# Nanobody design on a helical face of a bacterial nucleotidyltransferase

The site on this bacterial nucleotidyltransferase posed a problem of mixed chemistry. Its largely helical surface placed aromatic and aliphatic side chains beside charged ones, so a nanobody had to cover nonpolar patches while leaving polar groups with either a partner or access to water.

Target sequence: MTKFQSLYEDFRSALERFDEILKEPKNDIVRDSAIKRFELVFELAWKTTKAYLEDYHNGTCVSPRECFREAFRIGLIEHDEHWIGMTATRNYTVHAYKQALAEKIYVELPQTLIMFKKLAEAFEKNKSA

Starting nanobody: EVQLVESGGGLVQPGGSLRLSCTASGMDYSGFFSGWYRQAPGNQRELAATIGILGTTLYADSVKGRFTISRDKNTVYLQMNSLKPEDTAVYYCHLILAEDEFELLEYWGQGTQVTVSS

The two are predicted to dock like this:
Amino acid sequence: MTKFQSLYEDFRSALERFDEILKEPKNDIVRDSAIKRFELVFELAWKTTKAYLEDYHNGTCVSPRECFREAFRIGLIEHDEHWIGMTATRNYTVHAYKQALAEKIYVELPQTLIMFKKLAEAFEKNKSA
Amino acid sequence: EVQLVESGGGLVQPGGSLRLSCTASGMDYSGFFSGWYRQAPGNQRELAATIGILGTTLYADSVKGRFTISRDKNTVYLQMNSLKPEDTAVYYCHLILAEDEFELLEYWGQGTQVTVSS
């Protein structure tokens, strides 16, 4: 099992749990859990991209922004300002102890799920070598 | 520093429309949470609408279906349709910015008056 394959399995698992929590009726516990699961999926998304570049494209990246830029450059993802927005959103999650901000973050999470699912589909298409 | 410059308020008849705008001067970054709050005389400031980093909107029940928030780069708009006397208030532009993990900055506009009266 390659580093990419291992990280991709973790990414898919985390993404499934993120999808599940977003289907639950909203309350403070569901909201806080969803934000935490977003953070995990986000970290796995760019780290899986890093492993993908290293295993298949003789490349690398060392930050979320760089990893998504490289993913776009090689055609793994389409250009979409939402990747930049999700990187910014991750910065706001450390302040989610502010209830009003946590609410604003939460309502954006379904859109992030769509973006992460697109990335998972891209990995699935390209993991079969 | 970031300054919020609001415009578009005024006097309008019931059923009329107004469009508020708020420009965040001194920045060209669109990765922020922004919105419009309003305050009628003698009342607390209350949320009317917000728009998030990814463009997701949230509306107070009292304005849902009548108000539309949108953003183009560093300018935030509030389109207000089917205005009612109850919408009479000072409207404040609001912005939350986190440039990094360590600091959360909050900015308020000076307010623009909206008056709905026959």

Structures and binding outcomes alike were computed, and none was measured. Numbering runs sequentially along each chain, without an antibody scheme. Each round mutated the current lead, initially the starting nanobody, and only a predicted improvement was carried forward.

## The loops around target Y92

In round 1, Y29->F with L104->G was likely a setback. Binder position 29 in CDR1 made no steady contact with either ring. In CDR3, binder L104 had rested against target Y92, H95, K98 and L101, whereas glycine only grazed H95. The backbone hydrogen bond from binder G31 to target Y92 also disappeared. Removing the leucine's nonpolar surface was the more plausible cause.

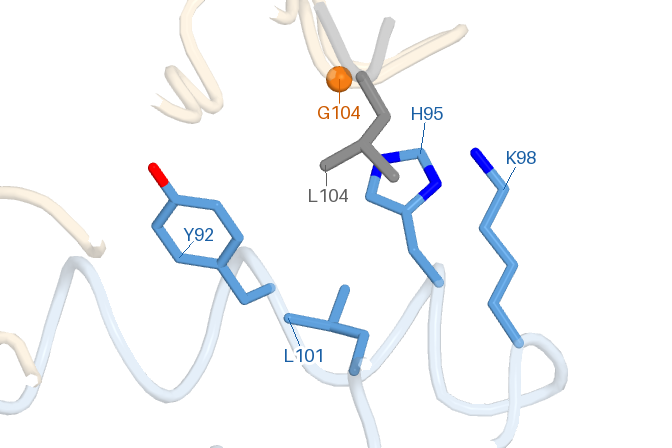
L104->G beside target Y92, H95, K98 and L101, with the old side chain gray, the new one orange and target residues blue. Dashes in these pictures mark polar contacts in a single prediction; the text goes by what most predictions agree on, which may be fewer bonds.

After round 2's I53->V and F102->V, the predicted affinity was about the same. In CDR2, valine kept the isoleucine's contacts with target G85 and Y92 and its backbone hydrogen bond to E108, but no longer reached A88 or T89. Binder position 102 stayed marginal. Binder E101 gained a salt bridge to target R90 and contact with N91, which may have offset the lost packing.

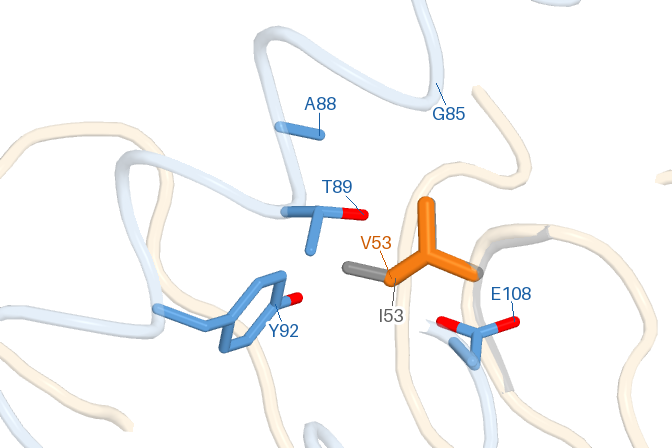
I53->V with target G85, A88, T89, Y92 and E108.

In round 3, the modelled grip of the A98->G, L104->T variant loosened. Glycine kept the backbone hydrogen bond to target Y92 but lacked the methyl group that had touched it. Threonine met target H95 and hydrogen-bonded to K98, while giving up Y92 and L101. The new polar bond apparently could not repay the nonpolar contact lost across both positions.

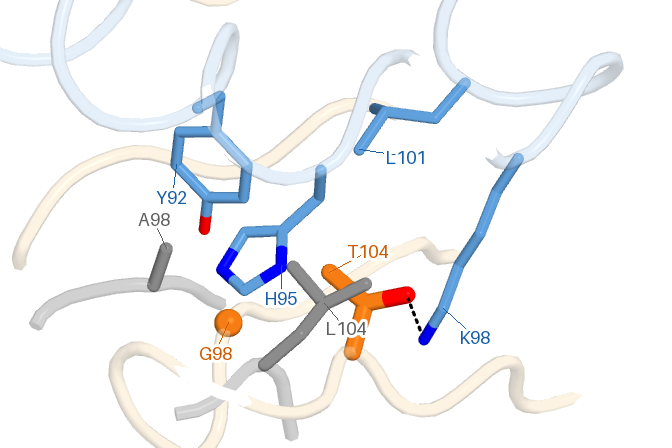
L104->T and A98->G near target Y92, H95, K98 and L101.

## The surface from target G85 to E108

Round 4's I53->W with F102->D was likely a step backward. Tryptophan hydrogen-bonded to target T89 and the G85 backbone, but lost the isoleucine's packing against A88 and Y92. Binder L54 came away from target G85 and M86, and binder A98 lost its hydrogen bond to Y92. Since position 102 still only brushed target H95, the bulky indole may have unsettled the fit.

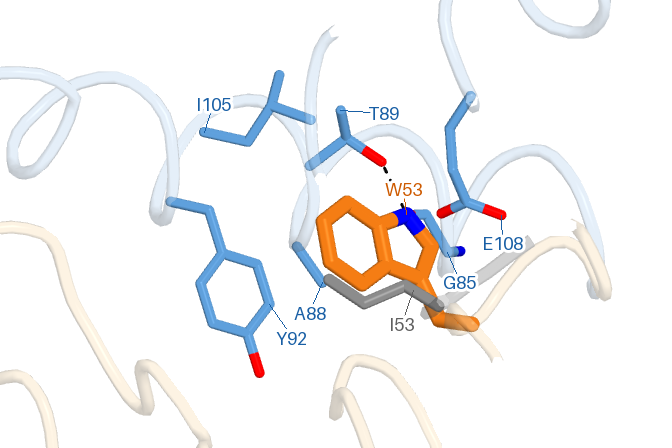
I53->W among target G85, A88, T89, Y92, I105 and E108.

After F33->L and A98->N in round 5, the predicted affinity was far lower. Binder F33 had spanned target Y92, L101, K104 and I105, a patch suited to a broad nonpolar ring, and leucine reached only Y92. Asparagine touched target N91 in place of the alanine's packing and backbone bond with Y92. Binder L104 also lost target K98 and L101. Either mutation could have driven the decline.

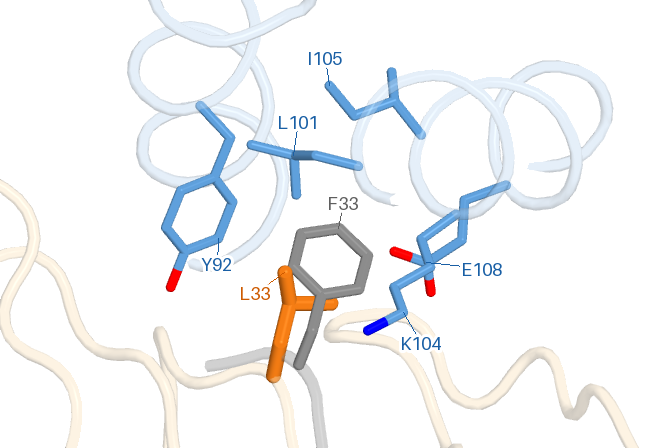
F33->L with target Y92, L101, K104, I105 and E108.

The computed grip of round 6's L54->Y, E103->D variant weakened. Tyrosine traded the leucine's contacts with target G85 and M86 for T89 and T112, hydrogen-bonding to T89. At target E108, binder G55 lost its backbone bond, although T56 gained a hydrogen bond and F33 a contact. Position 103 stayed peripheral, suggesting that the ring suited the helix surface less well than leucine.

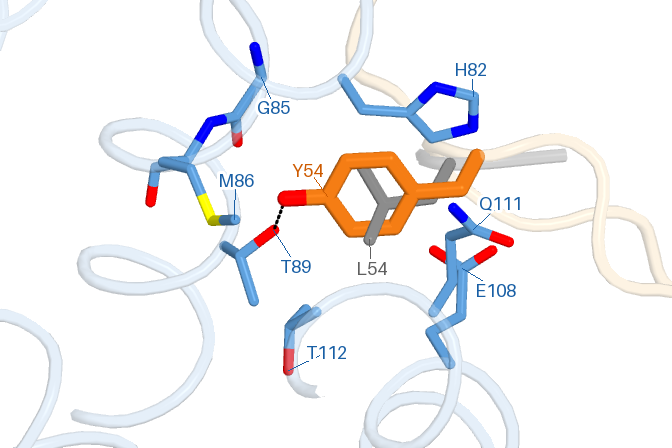
L54->Y near target H82, G85, M86, T89, E108, Q111 and T112.

In round 7, I53->E with A98->F was likely a major setback. No reliable pose emerged, so new contacts could not be read. Glutamate would have put a negative charge on a largely nonpolar footprint near target E108, while phenylalanine may have been too large for the alanine's place against target Y92.

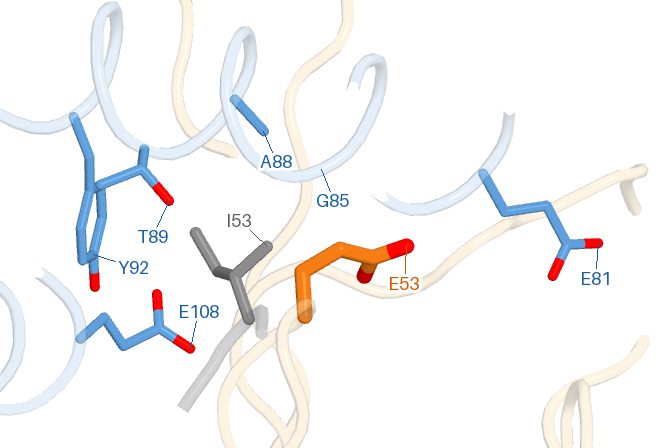
I53->E with target E81, G85, A88, T89, Y92 and E108.

After round 8's F33->D and L54->D, the expected affinity was much lower. The model could not place this variant with confidence. Both mutations replaced a well-packed hydrophobic side chain with a short carboxylate, which is costly to strip of water and might also have been repelled by target E108.

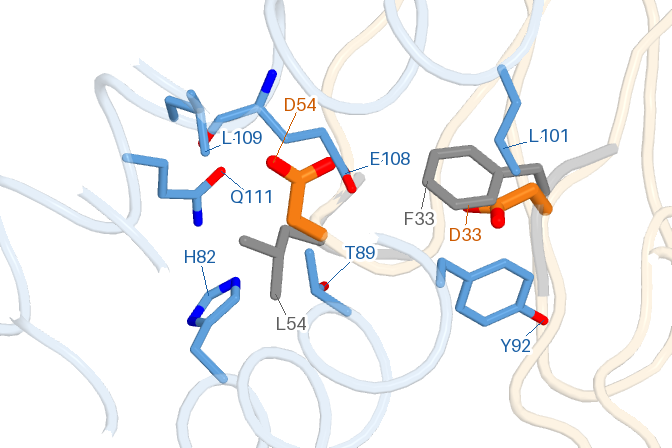
L54->D and F33->D, laid onto the earlier design's pose, with target H82, T89, Y92, L101, E108, L109 and Q111.

In round 9, the predicted grip of the F33->E, A98->N variant slackened sharply. Its binding position was again uncertain. Glutamate might in principle have paired with target K104, but it could hardly replace an aromatic ring against Y92, L101 and I105. A98->N, shared with round 5, may have contributed too.

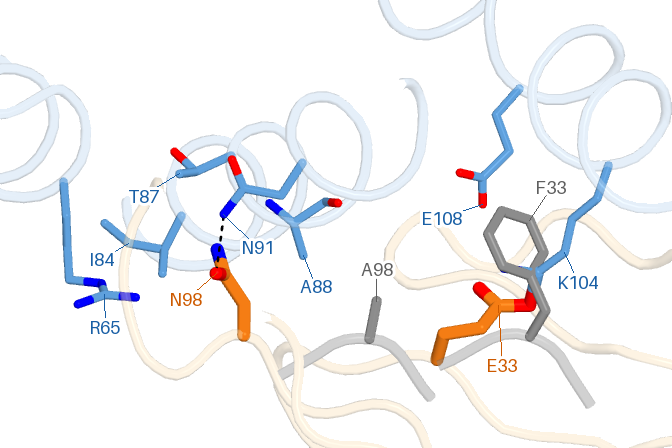
F33->E and A98->N with target R65, I84, T87, A88, N91, K104 and E108.

Round 10's I53->V with L97->M was likely a wash, leaving the starting nanobody as the current lead. Valine again kept target G85, Y92 and the E108 backbone bond while releasing A88 and T89. Methionine, like the leucine in CDR3 before it, only skimmed Y92. No new salt bridge appeared this time, suggesting that valine was tolerated without one.

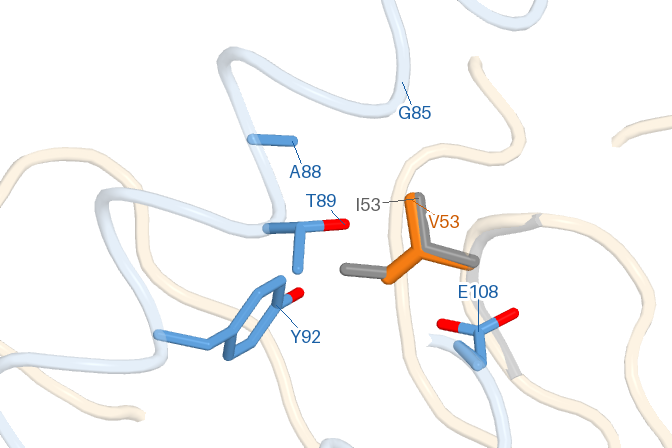
I53->V beside target G85, A88, T89, Y92 and E108.

## Around target A88, Y92 and K104

After G31->L and G55->N in round 11, the predicted affinity was higher, and this variant became the current lead. Leucine preserved the glycine's backbone hydrogen bond to target Y92 and added packing against A88, whose small side chain plausibly left room for it. Asparagine lost G55's backbone bond to target E108, but binder T56 gained a hydrogen bond there and F33 gained contact. Binder D100 also formed a backbone bond with target H95, while binder I53 and L54 released target T89 and M86, respectively. The added leucine offered a natural explanation, though neither mutation was tested alone.

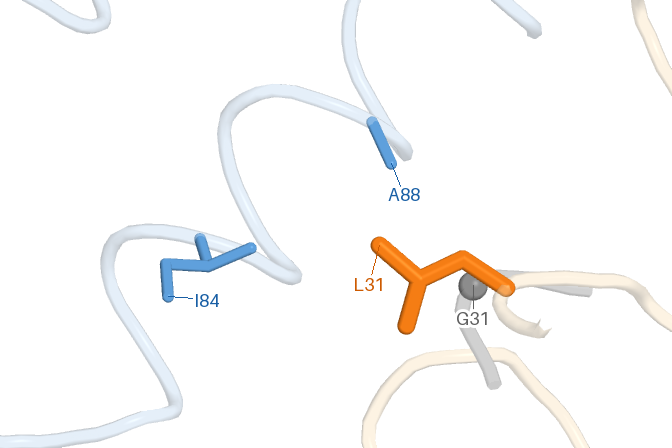
G31->L next to target I84 and A88.

In round 12, the modelled grip of the F33->R, G52->E variant loosened greatly. No dependable pose was found. Arginine would have brought positive charge to the ring's nonpolar seat beside target K104. Binder G52 had lain at the edge of target E108, where glutamate risked both crowding and repulsion.

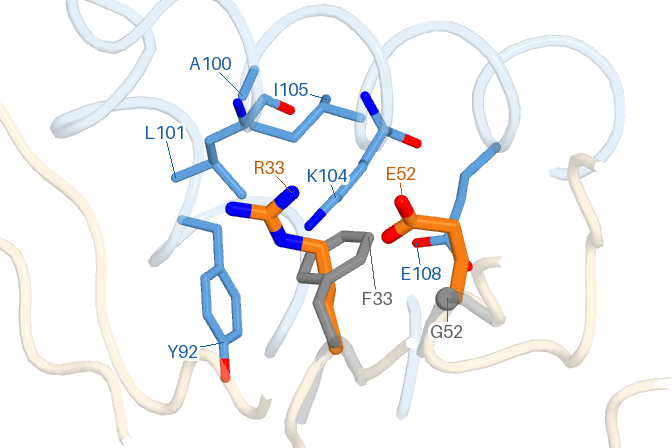
F33->R and G52->E, overlaid on the earlier design's pose, with target Y92, A100, L101, K104, I105 and E108.

Round 13's L97->E with L104->P was likely a severe setback. Position 97 stayed marginal, while proline kept target H95 and K98 but lost Y92 and L101. Binder F102 gained a backbone bond to target H95, and binder E103 gained a hydrogen bond to target Y97 and a salt bridge to K98. As in round 3, polar additions apparently failed to replace the leucine's packing. Proline may also have strained CDR3.

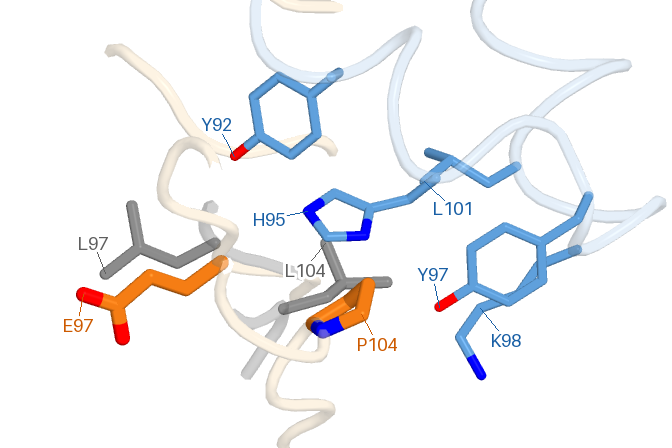
L104->P and L97->E with target Y92, H95, Y97, K98 and L101.

After F32->Y and T50->Y in round 14, the computed affinity rose, and both mutations joined the current lead. Binder position 32 still scarcely met target Y92, and Y50 lay against target K104, as threonine had. A ring can cover more of a lysine's hydrocarbon stem, but the contact partners were unchanged and did not explain the gain.

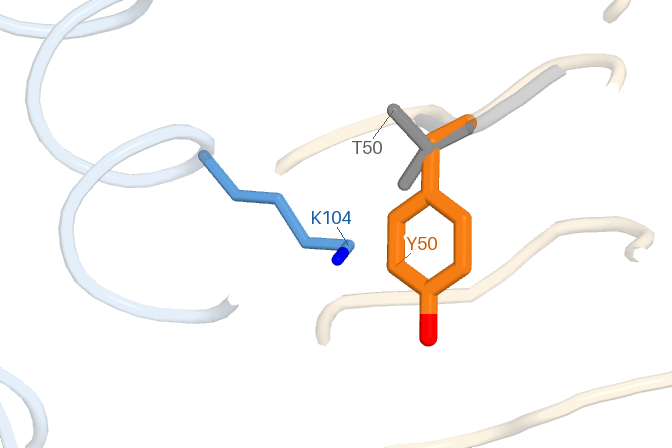
T50->Y against target K104.

In round 15, the expected grip of the G52->H, A98->F variant weakened drastically. The model settled on no trustworthy pose. Both mutations put rings where very small residues had sat, near target E108 and Y92 respectively, so crowding was plausible at either position.

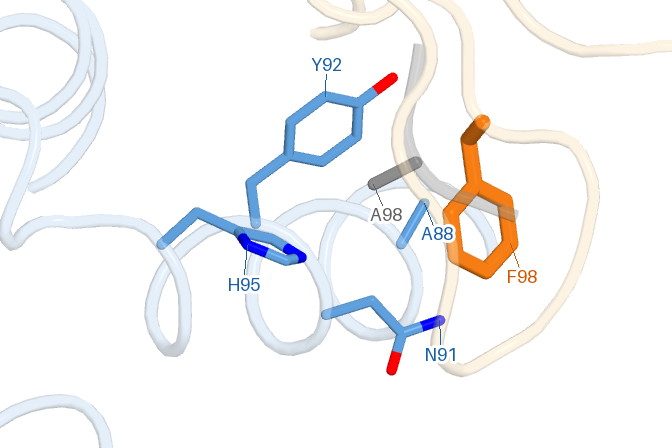
A98->F, superimposed on the earlier design's pose, with target A88, N91, Y92 and H95.

## The interface as a whole

The best design came from round 14 and carried G31->L, F32->Y, T50->Y and G55->N. It was predicted to bind far better than the starting nanobody, with a confidently modelled interface.

Final nanobody: EVQLVESGGGLVQPGGSLRLSCTASGMDYSLYFSGWYRQAPGNQRELAAYIGILNTTLYADSVKGRFTISRDKNTVYLQMNSLKPEDTAVYYCHLILAEDEFELLEYWGQGTQVTVSS

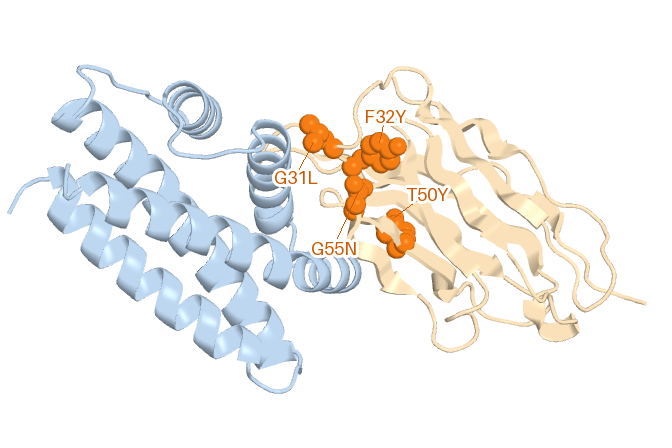
The final complex, with the target pale blue, the binder pale orange and side chains that differ from the start as orange spheres.

The predictions favored nonpolar cover around target Y92 and L101, supplied by an aromatic ring at binder 33 and leucine at binder 104, with help from I96. Backbone hydrogen bonds from binder 31, 96 and 98 also held target Y92. Along target G85 and A88, they favored aliphatic side chains: isoleucine or valine at binder 53, and leucine at 54 and probably 31. Target E108 took hydrogen bonds from binder 53, 54 and T56, while target K104 met binder Y50 and hydrogen-bonded to framework Y37.

Because mutations came in pairs, the cautions are inferences. The predictions argued against charge at binder 33, 53 or 54, large rings at 53 or 54, and trading L104's packing for polar bonds. They favored keeping binder G52 and A98, since every variant that replaced either was predicted to bind more weakly.